A phenylalanine in a loop, next to a stretch of strands bearing leucines and a tyrosine, is the landmark of the site we are looking at. It belongs to bL17, a protein of the large subunit of the bacterial ribosome, and our binder is a nanobody. Every structure and every effect on binding here is a model's estimate, plausible perhaps, but never measured.

Here is the target: MRHKLAGRKFNRTSAHRQAMFKNMAVSLIEHELIKTTLPKAKDLRRVIEPMITHAKNNDTVAARRLAFARLRDRAAVQKLFAELAPRYQERAGGYVRILKCDFRAGDQAPMAYVELVDRPVAE

And here is the starting nanobody: QLQLVESGGGLVQAGGSMRLSCAASGSGDFILGGWHRQAPGKQRELVAAIAGELIEYDDSVKGRFTISRDNTKNTVYLQMNSLKVEDTAVYYCARQERSSDSETYWGQGTQVTVSS

Folding the sequences together gives this model.
Amino acid sequence: MRHKLAGRKFNRTSAHRQAMFKNMAVSLIEHELIKTTLPKAKDLRRVIEPMITHAKNNDTVAARRLAFARLRDRAAVQKLFAELAPRYQERAGGYVRILKCDFRAGDQAPMAYVELVDRPVAE
Amino acid sequence: QLQLVESGGGLVQAGGSMRLSCAASGSGDFILGGWHRQAPGKQRELVAAIAGELIEYDDSVKGRFTISRDNTKNTVYLQMNSLKVEDTAVYYCARQERSSDSETYWGQGTQVTVSS
């Protein structure tokens, strides 16, 4: 492959970008299904899937502290390690599914649903 | 081949109610369901959509229409209350499977006619 999908360069507000992805990551961990723009959905997948992989392989105090540094939400870190990591022990990756929203016609930005694979379905 | 089985529809008096159903055949696991409608001479427009607990309505139907799902029957419902003549249209069911290459499947369309 000759093209790398390098991360977007945010020359002005790295802190703002980090806060936005932090909030989306916490929301995805908490609700397991969210709606966002397609570009943000793809970026979120790149953040969340490594977190789940690390949690699967390494449930230590150091690993939980690292996850907290990124998420800044104790409930989300607890769920990541106590619920998500065990759920995906036998899956080699691909924990996040992105579904393009085709239900809208018009000029609006592409939207998508983002869900965790094998999430509990209450119905 | 995946098929959508639409039911409901027909003729109803203004102020009346009607329920549309859209069952997906086969063993697919569907997260997205919804309806679009197309009135004569108009473009197809979104009416309602449901994805898990996430629900959206067009402003023209808020408070009158309710979308819901029954995952055990792989069916999505549209309850239409306080129907108006301007709700007359062909209603198309749309569904998407849980898949990274998900594709929208469209029903054949169900005529809903609201008479005064």
């Amino acid at each position: 492959m000759r093209h790398k999908l390098a991360g977007r360069k945010f020359n002005r507000t790295s802190a703002h970008r980090q806060a936005m992805f932090k909030n989306m990551a916490v929301s995805l961990i908490e609700h397991e299904l969210i709606k966002t723009t397609l570009p943000k959905a793809k970026d979120l997948r790149r953040v969340i899937e490594p977190m789940i992989t690390h949690a699967k392989n390494n449930d230590t105090v150091a690993a939980r502290r690292l996850a907290f540094a990124r998420l800044r939400d104790r409930a989300a870190v607890q769920k990541l390690f106590a619920e998500l990591a065990p759920r995906y022990q036998e899956r080699a990756g691909g924990y996040v599914r992105i579904l393009k929203c085709d239900f809208r016609a018009g000029d609006q930005a592409p939207m998508a649903y983002v869900e965790l694979v094998d999430r509990p379905v209450a119905e | 081949q995946l098929q959508l089985v639409e039911s409901g529809g027909g003729l109803v008096q203004a102020g009346g109610s009607m329920r549309l159903s859209c069952a997906a055949s086969g063993s697919g696991d569907f997260i997205l369901g919804g309806w679009h409608r197309q009135a004569p001479g108009k473009q197809r427009e979104l009416v309602a959509a449901i994805a898990g607990e996430l629900i959206e309505y067009d402003d023209s139907v808020k408070g009158r229409f309710t979308i819901s799902r029954d995952n055990t029957k792989n069916t999505v419902y549209l309850q239409m209350n306080s129907l108006k003549v301007e709700d007359t249209a062909v209603y198309y069911c749309a569904r998407q499977e849980r898949s990274s290459d998900s594709e929208t499947y469209w029903g054949q369309g169900t005529q809903v006619t609201v008479s005064s």

Residues are numbered straight along each chain, with no antibody scheme, which makes our landmark Phe103. Each variant is built on the best design so far, the incumbent, and compared with it.

We begin in CDR1 with Leu32→Ser. The leucine rests against the target's Phe103 and Tyr113. Computed binding goes down, and the model cannot place the variant with confidence. Serine is probably too small and polar to cover those aromatic rings.

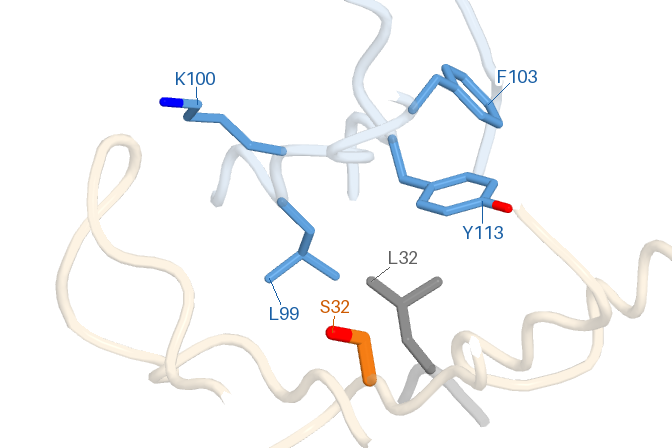
Leu32→Ser near the target's Phe103 and Tyr113, with the old side chain in gray, the new one in orange and target residues in blue. Only one of the repeated predictions is pictured each time, with dashes for its possible hydrogen bonds; a bond that most other predictions lack is treated as absent in the text.

Now take Ala49→Ile/Gln96→Asn. The CDR2 alanine grazes the target's Phe103, while the CDR3 glutamine hydrogen-bonds to the target backbone at Lys100. This pair underperforms in silico and yields no reliable complex. Isoleucine may crowd the ring, or the shorter asparagine may miss the backbone; we cannot tell which.

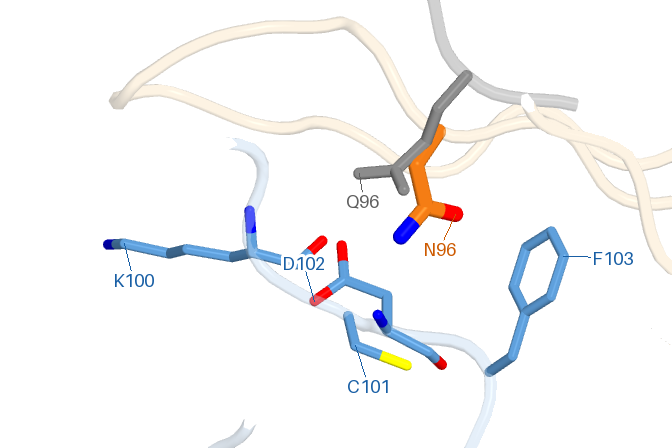
Gln96→Asn, overlaid on the incumbent's pose, beside target residues Lys100 to Phe103.

Next comes Glu53→Trp/Arg98→Glu. Glu53, in CDR2, only brushes the target's His31, Leu33 and Arg119. Arg98, in CDR3, forms a salt bridge with the target's Glu115 and lies against its Arg97, despite the like charge there and on nearby Arg119. The variant is predicted to bind far more weakly, and its placement is uncertain. Facing one glutamate with another is a likely cost, though the bulky tryptophan may contribute.

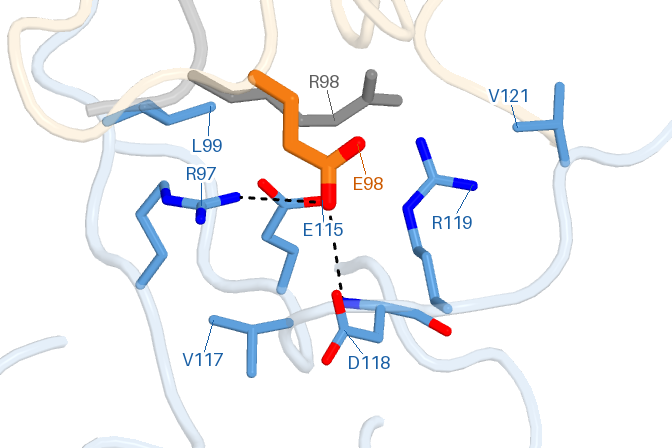
Arg98→Glu among the target's Arg97, Glu115 and Arg119.

Leu32→Tyr/Leu54→Asp replaces the leucine on the target's aromatic rings and a CDR2 leucine nestled against the target's Leu33, Ile34 and Tyr113. Computed binding falls steeply, leaving no trustworthy structure to inspect. Burying aspartate in a hydrophobic patch should be expensive, and tyrosine may also fit poorly.

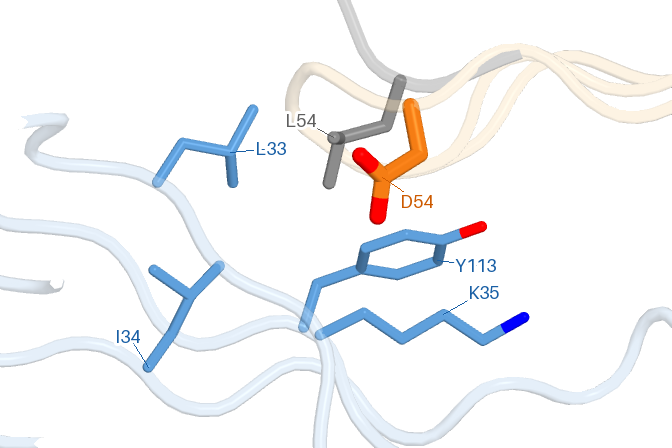
Leu54→Asp, superposed on the incumbent's pose, with the target's Leu33, Ile34, Lys35 and Tyr113.

With Glu56→Asp/Thr104→Ala we turn to polar contacts. Glu56, in CDR2, lies along the target's Lys35 and pairs with its charge; Thr104, in CDR3, hydrogen-bonds to the target's Asp102. The result is expected to be a weaker binder, and the model settles on no clear arrangement. Aspartate has less reach and alanine has no hydroxyl, so either could be responsible.

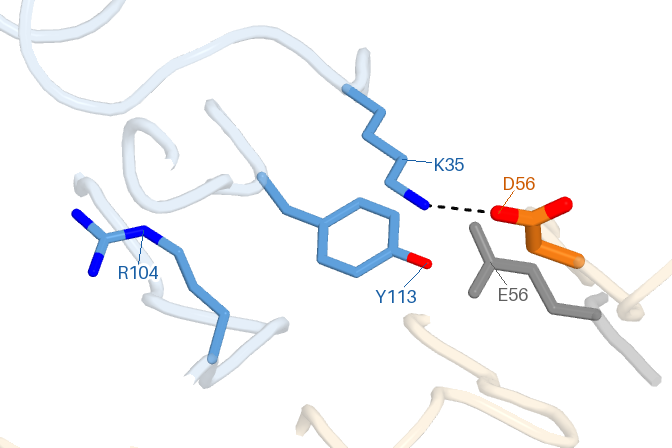
Glu56→Asp with the target's Lys35, Arg104 and Tyr113.

Gly33→Ser adds a small side chain in CDR1, where the glycine just reaches the target's Phe103. Computed binding goes up, and this variant becomes the incumbent. Serine still only skims the ring, while the nanobody's framework Leu46 gains contact with the target's Arg104. The serine's own contacts do not explain the gain; perhaps it steadies the backbone.

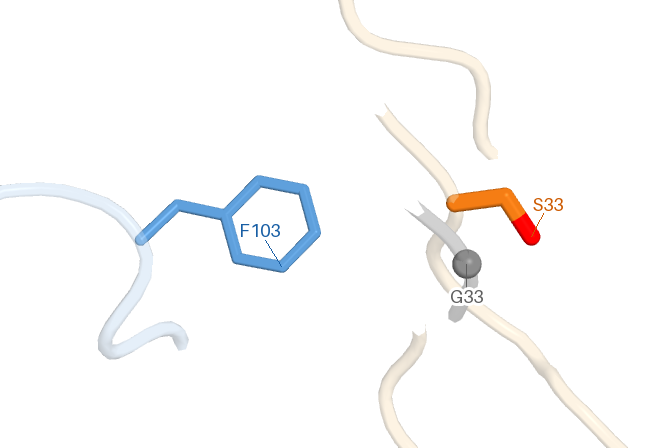
Gly33→Ser beside the target's Phe103.

Keeping Ser33, we look at Gly52→Met in CDR2, where the glycine is on the fringe of the target's Leu33 and Arg119. The change is predicted to weaken binding. Yet methionine settles against the target's Leu33 and Glu115, and the nanobody's Glu53 also meets that leucine. Added contact is evidently not enough, possibly because this turn needs glycine's backbone freedom.

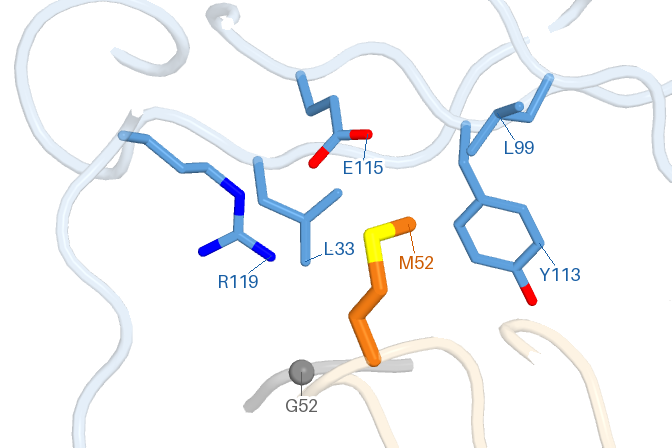
Gly52→Met with the target's Leu33, Glu115 and Arg119.

At the base of CDR3, Ala94→Val enlarges a residue that already sits against the target's Phe103. It underperforms the incumbent in silico. Valine keeps that contact, but the nanobody's Leu46 parts from the target's Arg104, suggesting that the extra bulk nudges the target loop.

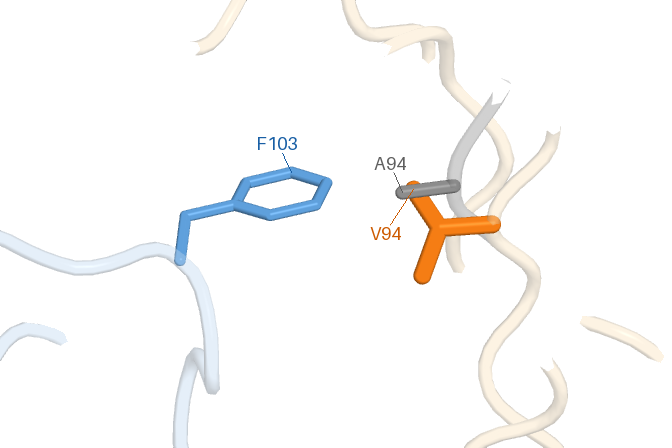
Ala94→Val next to the target's Phe103.

Glu56→Met brings us back to the salt-bridge partner of the target's Lys35, this time changed alone. The variant is expected to be a much weaker binder and has no dependable pose. Methionine offers similar length without the charge, so the ion pair is probably what matters.

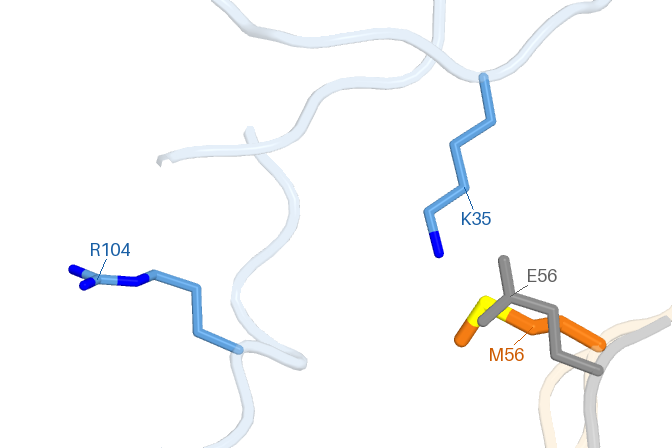
Glu56→Met near the target's Lys35 and Arg104.

Ser102→Gly removes a CDR3 side chain in glancing contact with the target's Lys100. This nanobody is predicted to bind more tightly, so the glycine joins Ser33 in the incumbent. It only brushes the target's Asp102, but the nanobody's Gln96 now rests on that aspartate, and its Leu46 moves from the target's Arg104 to Phe103. Framework His36 loses a hydrogen bond to the target backbone. A more flexible CDR3 may let the neighbors settle more favorably overall.

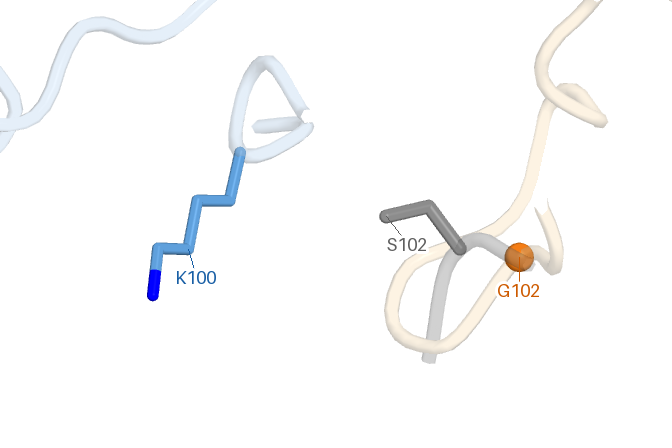
Ser102→Gly with the target's Lys100.

Consider Leu32→Lys/Gln96→Leu. The leucine covers the target's Phe103 and Tyr113, and the glutamine now hydrogen-bonds to the target backbone at both Lys100 and Asp102. Computed binding drops sharply. Lysine still lies on the rings and bonds to the backbone of the target's Cys101, while the new leucine touches the target's Lys100 and Phe103. The nanobody's Glu56 also stops pressing against the target's Lys35. Burying a charge and giving up glutamine's hydrogen bonds are both plausible costs.

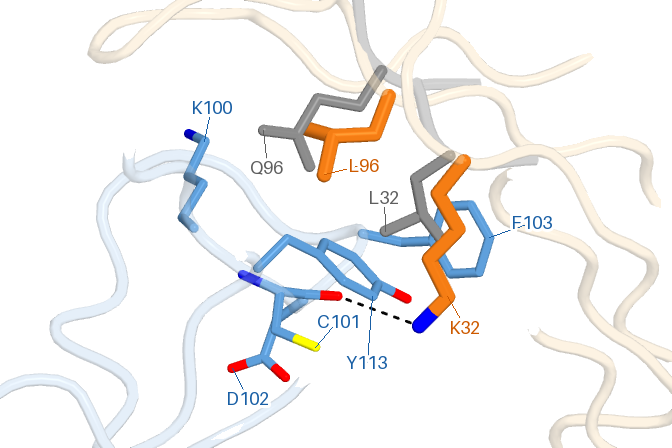
Leu32→Lys/Gln96→Leu with target residues Lys100 to Phe103 and Tyr113.

Gly34→Leu alters another CDR1 glycine at the edge of the target's Phe103. In silico it underperforms by a wide margin, with no convincing complex. There is presumably no room for leucine so close to the ring.

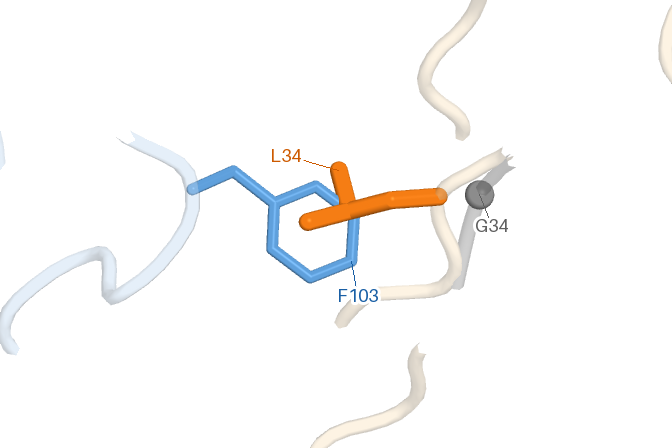
Gly34→Leu, laid over the incumbent's pose, beside the target's Phe103.

Then we have Ile31→Phe/Ser100→Glu. In the incumbent, the CDR1 isoleucine contacts the target's Leu99 and Tyr113, and the CDR3 serine lightly touches its Ile98 and Leu99. The pair is predicted to strengthen binding, and both changes are carried forward. Phenylalanine keeps the old contacts and extends to the target's Leu33 and Glu115. Glutamate makes a salt bridge with the target's Arg45, leans on its Ile98 and hydrogen-bonds to that residue's backbone. Fuller hydrophobic coverage and a new polar anchor could both help, and we cannot divide the credit.

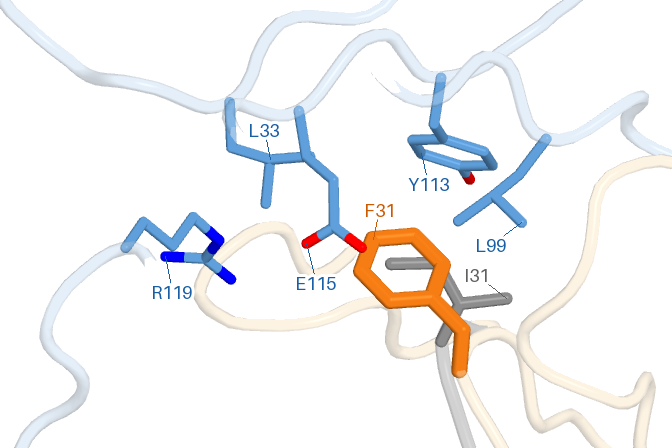
Ile31→Phe among the target's Leu33, Leu99, Tyr113 and Glu115.

Phe31→Asn/Glu100→Gln puts amides at those same positions, replacing the ring on the target's strands and the charge paired with its Arg45. This variant is predicted to bind much more weakly, and the model is unsure where it sits. It probably suffers from losing hydrophobic surface, the salt bridge, or both.

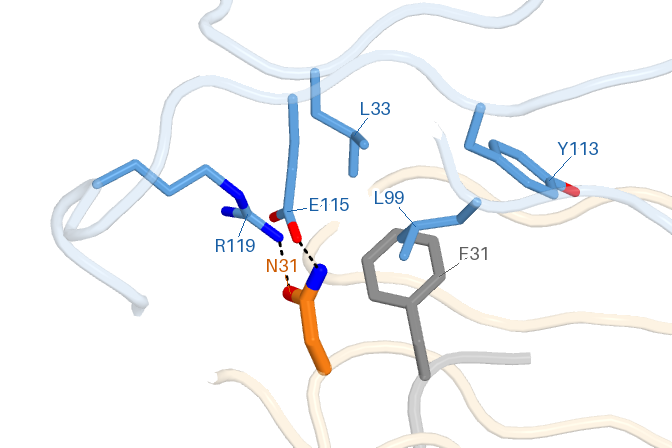
Phe31→Asn with the target's Leu33, Leu99, Tyr113 and Glu115.

In CDR2, Ala51→Tyr puts a ring where a methyl group meets the target's Tyr113. Computed binding goes down. The tyrosine contacts the target's Leu33 and Tyr113 and hydrogen-bonds to its Glu115, but the nanobody's Phe31 loses touch with that same leucine and glutamate. The two nanobody rings appear to compete for one surface.

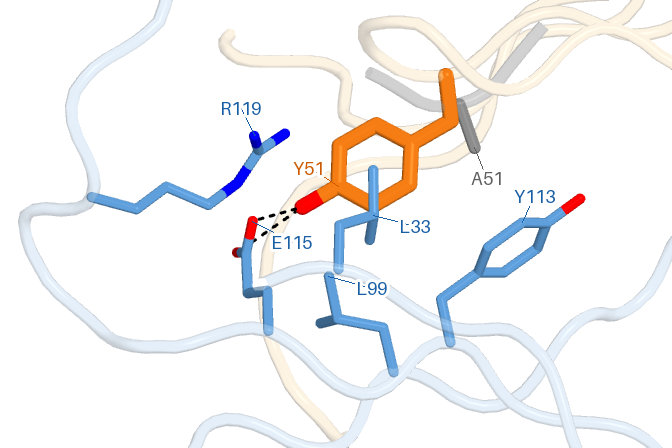
Ala51→Tyr near the target's Leu33, Tyr113 and Glu115.

Leu32→Glu/Thr104→Asn changes the leucine lying on the target's Cys101, Phe103 and Tyr113, and the threonine bonded to its Asp102. We get what is expected to be a far weaker binder. Glutamate stays on the rings, hydrogen-bonds to the target's Tyr113 and pairs with its Arg104, while asparagine keeps the bond to Asp102. Around the target's Phe103, the nanobody's Gln96, Asn104 and Trp106 make contact as Leu46 and Ala49 lose it, and Glu56 no longer lies along the target's Lys35. The new bonds may not repay burying a charge, though neither change is tested alone.

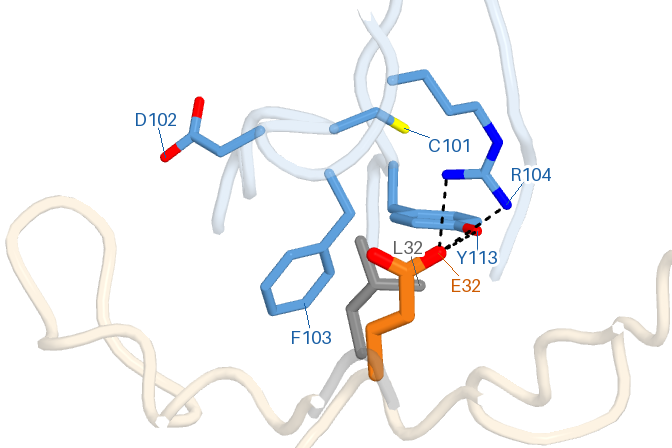
Leu32→Glu with the target's Cys101, Phe103, Arg104 and Tyr113.

The best design in the series therefore carries Ile31→Phe/Gly33→Ser/Ser100→Glu/Ser102→Gly. It is predicted to bind far more tightly than the start, with moderate confidence in the modelled interface.

Its sequence is: QLQLVESGGGLVQAGGSMRLSCAASGSGDFFLSGWHRQAPGKQRELVAAIAGELIEYDDSVKGRFTISRDNTKNTVYLQMNSLKVEDTAVYYCARQERSEDGETYWGQGTQVTVSS

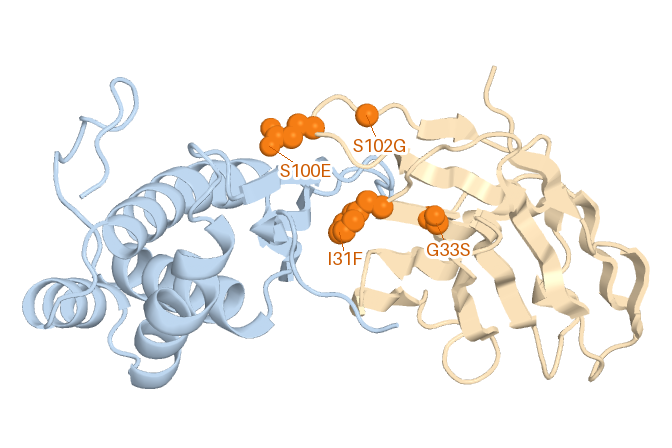
The whole final complex, with the target in pale blue, the nanobody in pale orange and the side chains that differ from the start as orange spheres.

So what does this target want? The predictions favor a snug pocket for its Phe103, lined by the nanobody's Leu32, His36, Leu46, Ala49 and Ala94. Over the target's Leu33, Leu99 and Tyr113, they favor a hydrophobic cover, supplied here by Phe31 and Leu54 with a small Ala51 alongside.

Around that core, the favored design matches charges: the nanobody's Glu53, Glu56, Arg98 and Glu100 meet the target's Arg119, Lys35, Glu115 and Arg45, respectively, with the clearest evidence for Glu56. Its Gln96 and Thr104 offer hydrogen bonds to the target's Lys100 to Asp102 stretch, and serine at nanobody position 33 and glycine at 102 seem to help indirectly.

The predictions argue against polar or charged replacements for the nanobody's core hydrophobic residues, against removing the charge of Glu56, and against added bulk at Gly34, Ala51, Gly52 or Ala94, even where a larger side chain would touch more of the target.